How can an antibody grip a surface that is both positively charged and greasy? That was the problem posed by this site on a methyltransferase from Anaerolineae, where arginines and lysines lay among aromatic and aliphatic side chains on helices and loops. Every structure and binding outcome I describe came from computer prediction, and none was measured.

The target sequence, possibly one domain of the enzyme, was: MADSTLKNGTSEHRRTFDARVYDLCRLIPVGRVTTYGWIAAAIDPPVGMEPFAFERIKPRWVGYALARCPGDVPWQRVINRQGGLSLKPGHEHQRALLEDEGVVFETSGRVNLERFGWKPNDA

The starting antibody, with its heavy and light variable domains, was: VH: QVQLQQPGAELVKPGASVKMSCKASGYTFTSYDITWVKQRPGQGLEWIGDIIIVSGYTNYNEKFKSKATLTVDTSSSTAYMQLRSLTSEDSAVYYCARVYYDSDNFSFAMDYWGQGTSVTVSS VL: DIVLTQSPVSLAVSLGQRATISCRASESGGRPFFGQLYWYQQKPGQAPKLLIYRVTDLQSGIPARFSGSGSRTDFTLTIHPVEADDVATYYCQQTWDPPWTFGGGTKLEIK

The two are predicted to dock like this:
């Protein structure tokens, strides 16, 4: 076996990472939101990856995971750390889904993370 | 002023290797990533891969994984690309570009480019 | 791999008129779409220059006569009004599914 654990973007590392993102997203309560960074912070680095390298990479990988998510994953509940919607274009759809769940948007178009935020359980 | 300085030209023989530099100035080198792009005359652009400067971690286009090796020397603010086993298909201009990575909005913009190194492979 | 197909391959536009360049992706950016579509300008003998990021966002220092639009698989760069300085080849690029890929380019000329 080649040293695949040191290569970026290996299929197995990506599939394992994606599965963890989806599991965490499924835990987000209706009417609550989390951030890409909070999801990323709950996922440990793959075996053999330097932790500082992983910190730079993992939010990138959360974005890719959500772009490919299964239909049952509540992707709409994941927003950026400023409380803003990351989708562009198409943010009106995400906003409508969140408003149906009881999330309130400020006039800036942002969600108050102190009021609606949800962090994954610490590991 | 953000600048990425590349040597202008390299003339090399088939079967040889070439290592080209990309020296950054005008910004905090470790706060950004560097990507490499190939352009053959009269043809489009091909992404070779990127390197996470702070860690040296690399992402390759599978097409170039056996051809290119990306490295970095943070003490000299210089990124490198080595191309090996050169053939006429490798004759091209090779650009380095700074990647502005915004994990909150998933932007990987190549916001500043070097002027390119023209590699000519001739017998 | 995501294939980006640009049309037209070339176009000639009179000064002051509108140029419209299309970029079509072979697959959408998935669910949800994260807006990872970019436009670059490349003049002869020069490196590419970033014009638009995140489909619609104008890079600092780029004139407002450049604009981007689109969603899912269909994206457009619009230049209005066209000026002589706009003679170049234009490339779209995606980063939503590695490997990152570019469109084949569209050459703009003044007629």
């Amino acid at each position: 076996m080649a040293d695949s654990t040191l290569k970026n973007g290996t299929s197995e590392h990506r599939r394992t990472f994606d599965a963890r993102v989806y599991d965490l997203c499924r835990l987000i309560p209706v009417g609550r939101v989390t951030t890409y960074g909070w999801i990323a912070a709950a996922i440990d680095p793959p075996v053999g990856m330097e932790p500082f390298a992983f910190e730079r990479i993992k939010p990138r990988w959360v974005g890719y995971a959500l772009a490919r998510c299964p239909g049952d994953v509540p992707w709409q509940r994941v927003i950026n750390r400023q409380g803003g919607l990351s989708l562009k274009p198409g943010h009106e759809h995400q906003r409508a889904l969140l408003e149906d769940e009881g999330v309130v948007f400020e006039t800036s178009g942002r969600v108050n993370l102190e009021r609606f935020g949800w962090k994954p359980n610490d590991a | 002023q953000v600048q990425l300085q590349q040597p202008g030209a390299e003339l090399v023989k088939p079967g040889a290797s070439v290592k080209m530099s990309c020296k950054a100035s005008g910004y905090t080198f470790t706060s950004y990533d560097i990507t490499w792009v190939k352009q053959r005359p009269g043809q489009g652009l091909e992404w070779i891969g990127d390197i996470i400067i702070v860690s040296g971690y690399t992402n390759y286009n599978e097409k170039f994984k056996s051809k290119a090796t990306l490295t970095v020397d943070t003490s000299s603010s210089t990124a490198y690309m080595q191309l090996r086993s050169l053939t006429s298909e490798d004759s091209a201009v090779y650009y380095c570009a700074r990647v502005y990575y915004d994990s909150d909005n998933f932007s990987f913009a190549m916001d500043y480019w070097g002027q390119g190194t023209s590699v000519t492979v001739s017998s | 791999d995501i294939v980006l197909t640009q049309s037209p391959v070339s176009l000639a536009v009179s000064l002051g008129q509108r140029a419209t360049i299309s970029c079509r992706a072979s697959e959408s950016g998935g669910r949800p779409f994260f807006g990872q579509l970019y436009w670059y300008q490349q003049k002869p003998g020069q490196a590419p220059k970033l014009l638009i990021y995140r489909v619609t966002d104008l890079q600092s220092g780029i004139p407002a006569r450049f604009s981007g639009s689109g969603s899912r698989t269909d994206f457009t760069l619009t230049i209005h009004p066209v000026e002589a300085d706009d003679v170049a080849t234009y490339y779209c690029q995606q980063t939503w599914d590695p490997p990152w890929t570019f469109g084949g380019g569209t050459k703009l000329e003044i007629k």

Residues were numbered sequentially along each chain, without an antibody numbering scheme. In the starting model, heavy D33, D50 and D104 formed salt bridges with target R56, R60 and R81, respectively, and light D57 paired with target K88. Light P32, F33 and F34 covered a patch running from target Y36 and L66 to L87 and P89. This design was the first reference, and each round made substitutions in the best design so far.

Round one combined heavy D33K and F108Y with light F34S and V55Y, and the variant was less likely to bind, by the model. No reliable pose emerged, so we can reason only from the old contacts. Heavy D33 had paired with target R56, which a lysine would probably repel, while light F34 had covered target Y36, G63 and L87, too much surface for a serine. Either change could have mattered, as could the other two.

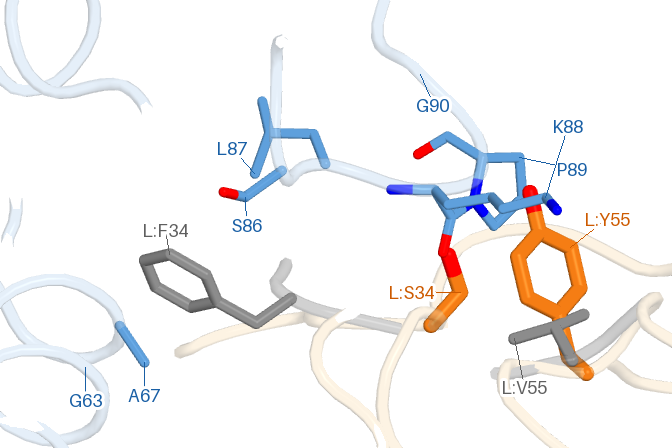
Light F34S and V55Y, laid onto the earlier pose near target G63, L87 and K88, with old side chains gray, new ones orange and target residues blue. The close-ups each come from a single predicted structure, whose polar contacts are dashed; only those that persist from model to model count as bonds in the text.

In round two, heavy D33A, S55A and S103N, together with light G35S, were predicted to impair binding. Again the model could not place the antibody with confidence. The two heavy serines had rested against target A53 and P59, and light G35 had only grazed target K88. Losing the salt bridge from heavy D33 was a plausible cause, though it was not tested alone.

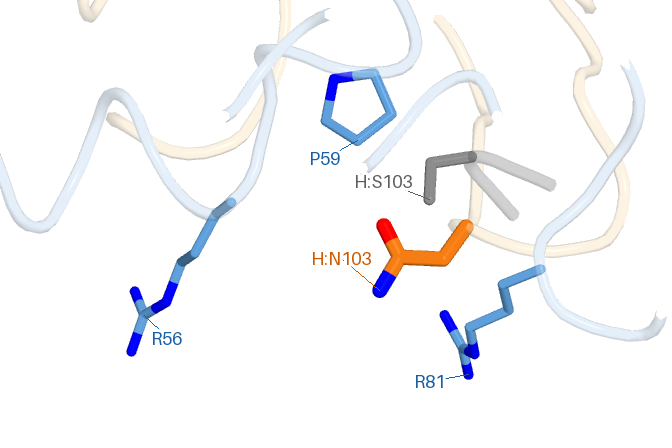
Heavy S103N beside target R56, P59 and R81.

Round three made a single substitution, light F34Y, which was expected to hurt. Adding just a hydroxyl to the ring that lay against target Y36, G63 and L87 left no dependable pose. I would infer that this snug, largely nonpolar spot had little room or no partner for a polar tip.

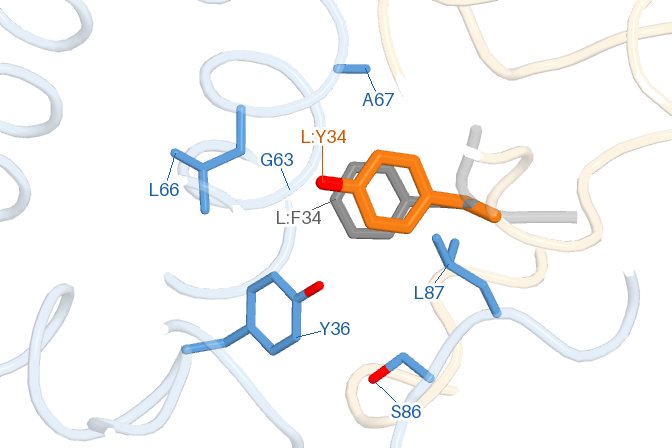
Light F34Y among target Y36, G63, L66 and L87.

Heavy D33S with light F33R, R54Y and D57S made up round four, and the model rated the result less likely to bind. Its pose was also uncertain. The substitutions removed the acids paired with target R56 and K88, and put an arginine where light F33 had lain against target K88 and P89. Less negative charge facing a basic surface offered a reasonable, if unproven, explanation.

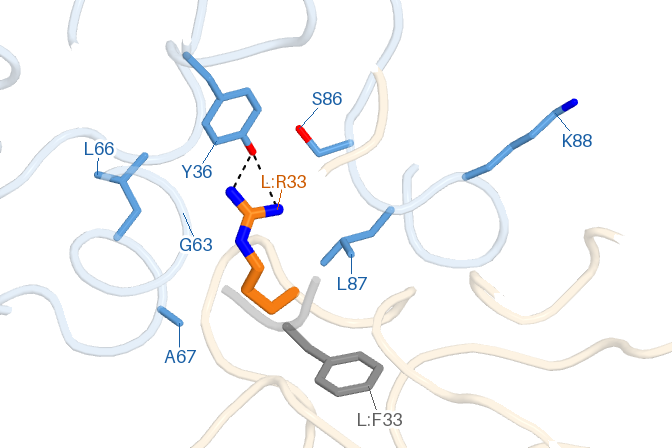
Light F33R, shown with target L66, A67, L87 and K88.

Round five tried light R54L alone, and predicted binding was impaired. The arginine had made only glancing contact with target K88, and removing a positive charge there might have seemed harmless. Yet no trustworthy pose remained, a result the starting contacts did not explain.

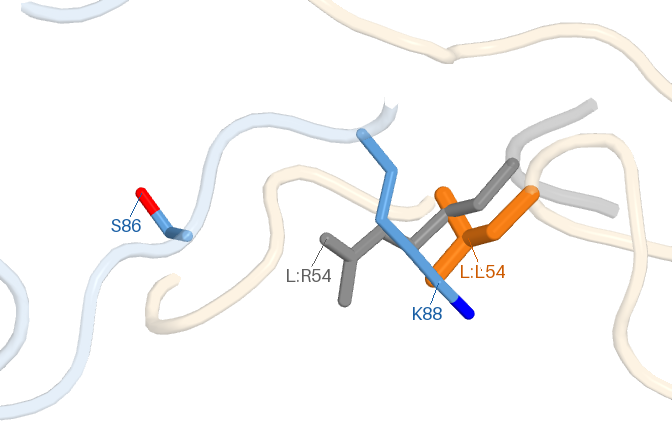
Light R54L near target S86 and K88.

Round six brought heavy Y101E, and this design was far more likely to bind, by the model. The tyrosine had leaned on target R60 and hydrogen-bonded to its backbone, whereas the glutamate merely brushed target P59. The gains appeared elsewhere: heavy D33 formed a salt bridge with target R60, heavy S55 met target F52, and heavy Y57 reached target K7. Perhaps a smaller, negative side chain suited the neighborhood of target R56 and R60 and let the surrounding loops settle. Heavy Y101E was carried forward in the new reference.

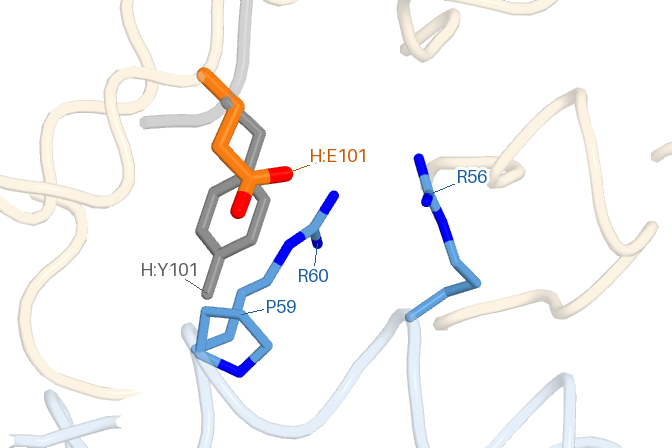
Heavy Y101E beside target R56, P59 and R60.

For round seven, heavy S55N joined light P32W, F33L and P98L, a set expected to hurt badly. Light P32 had fitted against target L66, W75 and L87, but the tryptophan, possibly too bulky, scarcely reached target L87. Light L33 kept its backbone hydrogen bond to target K88, while light L98 kept target Y64 but lost R14. Heavy N55 traded target F52 and R56 for A53, and nearby heavy Y57 lost target K7, N8 and G9. The blame could not be divided among them.

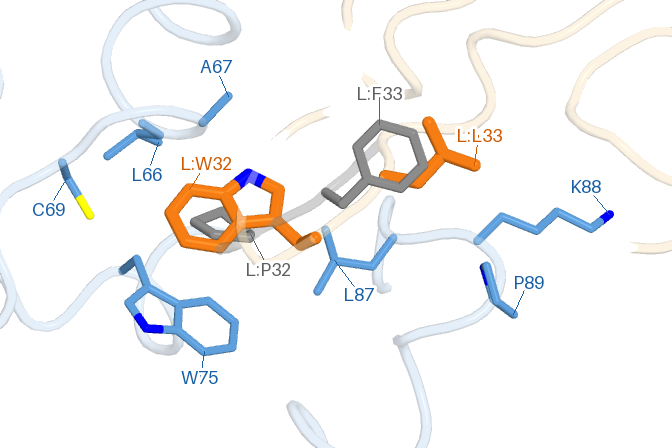
Light P32W and F33L near target L66, W75, L87 and K88.

Round eight paired heavy Y57N with light P32L, R54W and D97T, and the model predicted a large impairment. Heavy Y57 had spanned target K7, N8, M49, A53 and I57 and hydrogen-bonded to the backbone of target G9. Asparagine managed only a faint contact with target R56, and the pose shifted. Light L32 lost target L87, light W54 lost the arginine's hydrogen bond to the target S86 backbone, and light T97 reduced a salt bridge with target R68 to a hydrogen bond. The missing tyrosine ring was one strong suspect.

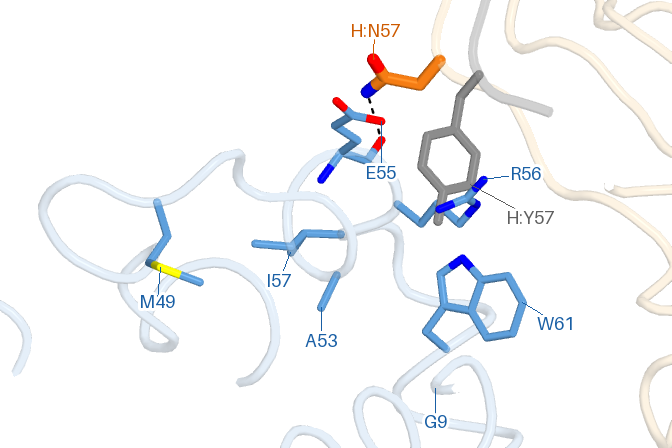
Heavy Y57N with target G9, M49, A53, R56 and I57.

Light G35E, the only substitution in round nine, was expected to hurt. An acid near target K88 sounded attractive, but like the glycine it hardly touched the lysine. Meanwhile light P32 lost target L66 and W75, and light F33 moved onto target W75 and L87. A side chain here seemed to rearrange the loop without earning a salt bridge.

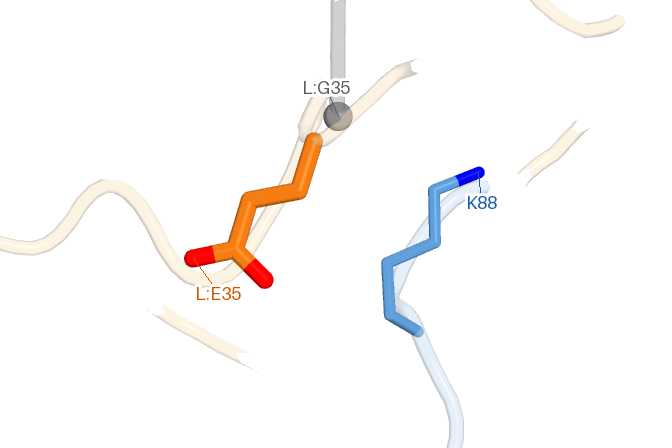
Light G35E next to target K88.

With light D57S and P98V, round ten gave a design much less likely to bind, by the model. Light S57 offered target K88 a hydrogen bond in place of a salt bridge. Light V98 still met target Y64 but no longer R14. Both changes thinned existing contacts, and their effects could not be separated.

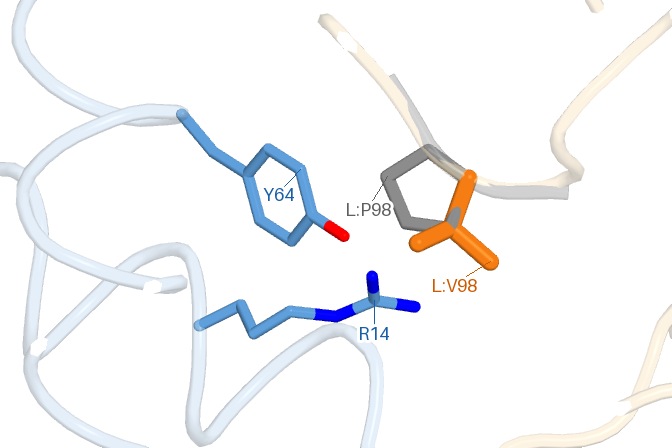
Light P98V beside target R14 and Y64.

Round eleven combined heavy V54T and F108L with light G29A and F33Y, which were predicted to impair binding severely. Light Y33 actually gained contacts, reaching target L66, A67, W75 and L87, while heavy L108 stayed on target R60 and light A29 remained peripheral. But heavy T54 lost the valine's hold on target F52 and R56, and both heavy D33 and D50 lost their salt bridges to target R60. Extra packing on one side apparently could not pay for losses on the other.

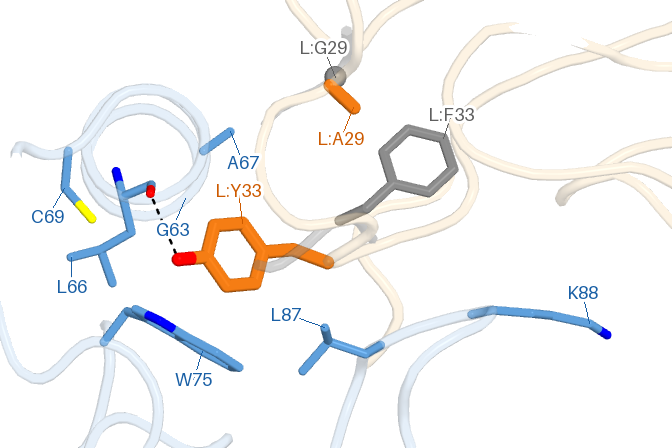
Light F33Y and G29A near target L66, A67, W75 and L87.

In round twelve, heavy Y57L and light P98L were expected to hurt a great deal. The pose moved, leaving heavy L57 against target M49 and W61, away from the K7 to G9 loop, and heavy T58 lost its hydrogen bond to target N8. Light L98 again missed target R14. A merely greasy residue seemed unable to replace the tyrosine's reach and hydroxyl, though the proline substitution may have contributed.

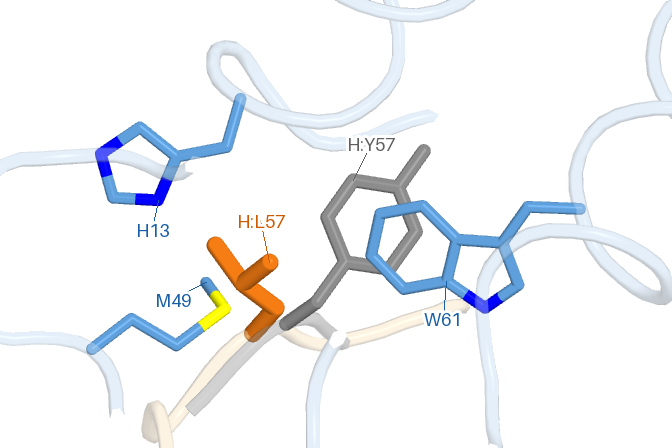
Heavy Y57L near target H13, M49 and W61, with the old binder laid onto the new pose.

Round thirteen introduced heavy Y57N and F108V with light F34N and G35T, and binding became far less likely in the model. Heavy N57 only skimmed target A53, and heavy V108 nearly lost target R60. Light N34 gave up the phenylalanine's hydrophobic patch for a hydrogen bond to the target P89 backbone, while light T35 engaged target K88. In the shifted pose, heavy D33 left target R60 for K58. These new polar contacts apparently did not make up for three missing aromatic rings.

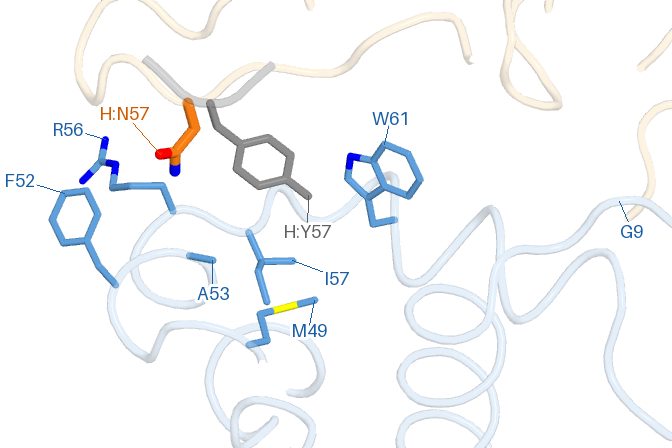
Heavy Y57N among target M49, F52, A53, R56 and I57.

Heavy S55A and F108Y, in round fourteen, were predicted to improve binding. Heavy A55 lay against target F52 and R56 just as the serine had, and heavy Y108 stayed on target R60, so the contacts did not explain the gain. Each substitution had appeared in an earlier losing combination, a reminder that a group's outcome need not describe its members. Both entered the reference.

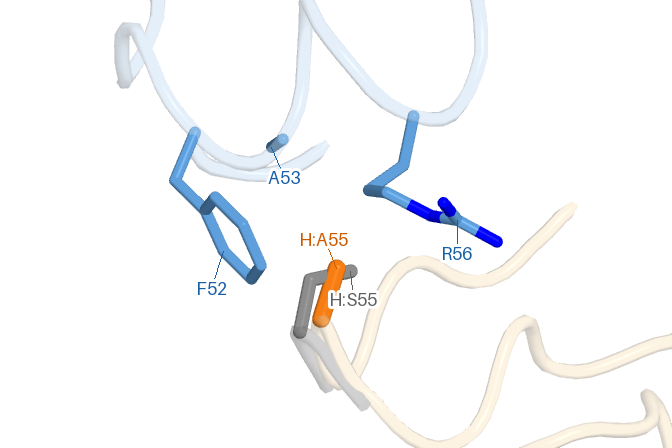
Heavy S55A beside target F52, A53 and R56.

Round fifteen added heavy S103N and light G29N, P32I and P99T, and together they were expected to help. Light I32 kept target L66, W75 and L87 and added A67, and heavy N103 settled more fully on target P59. Light N29 stayed marginal, and light T99 made no lasting target contact. Elsewhere, light R31 engaged target C69 and light D97 lost its salt bridge to target R68. Heavy E101 paired with target R60, although it had also done so in several losing rounds. Isoleucine's shape may have suited the patch better than leucine's or tryptophan's, but no substitution could be credited alone. All four were kept.

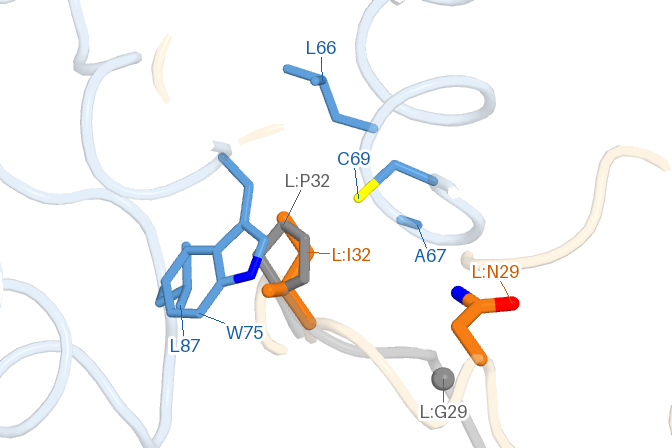
Light P32I and G29N near target L66, A67, C69, W75 and L87.

That design was the best overall, carrying heavy S55A, Y101E, S103N and F108Y with light G29N, P32I and P99T. It had a confidently modelled interface and was predicted to be far more likely to bind than the start.

Its sequence was: VH: QVQLQQPGAELVKPGASVKMSCKASGYTFTSYDITWVKQRPGQGLEWIGDIIIVAGYTNYNEKFKSKATLTVDTSSSTAYMQLRSLTSEDSAVYYCARVYEDNDNFSYAMDYWGQGTSVTVSS VL: DIVLTQSPVSLAVSLGQRATISCRASESNGRIFFGQLYWYQQKPGQAPKLLIYRVTDLQSGIPARFSGSGSRTDFTLTIHPVEADDVATYYCQQTWDPTWTFGGGTKLEIK

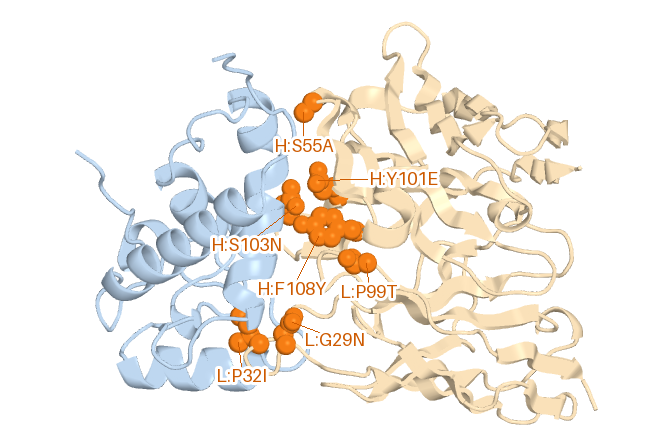
The whole final complex, with the target pale blue, the binder pale orange and side chains that differ from the start as orange spheres.

So what did this target want? The predictions favored acids facing its basic residues: heavy D33, D50 and E101 around target R60, with E101 also reaching R56, heavy D104 at target R81, and light D57 at target K88. Heavy Y101E was the only gain isolated to one substitution. They also favored tyrosine at heavy 57, spanning target K7 to G9 and M49, small nonpolar residues at heavy 54 and 55 against target F52, and an aromatic ring at heavy 108 against target R60. On the light chain, they favored isoleucine at 32 and phenylalanine at 34 over the patch around target L87, with proline at 98 against target Y64.

The clearest things to avoid, each unfavorable by itself in the model, were light F34Y, R54L and G35E. On the weaker evidence of combined substitutions, the predictions also argued against removing the paired acids, shrinking heavy Y57 or replacing light P98. They favored charge where it complemented the target, provided the close fit around it survived.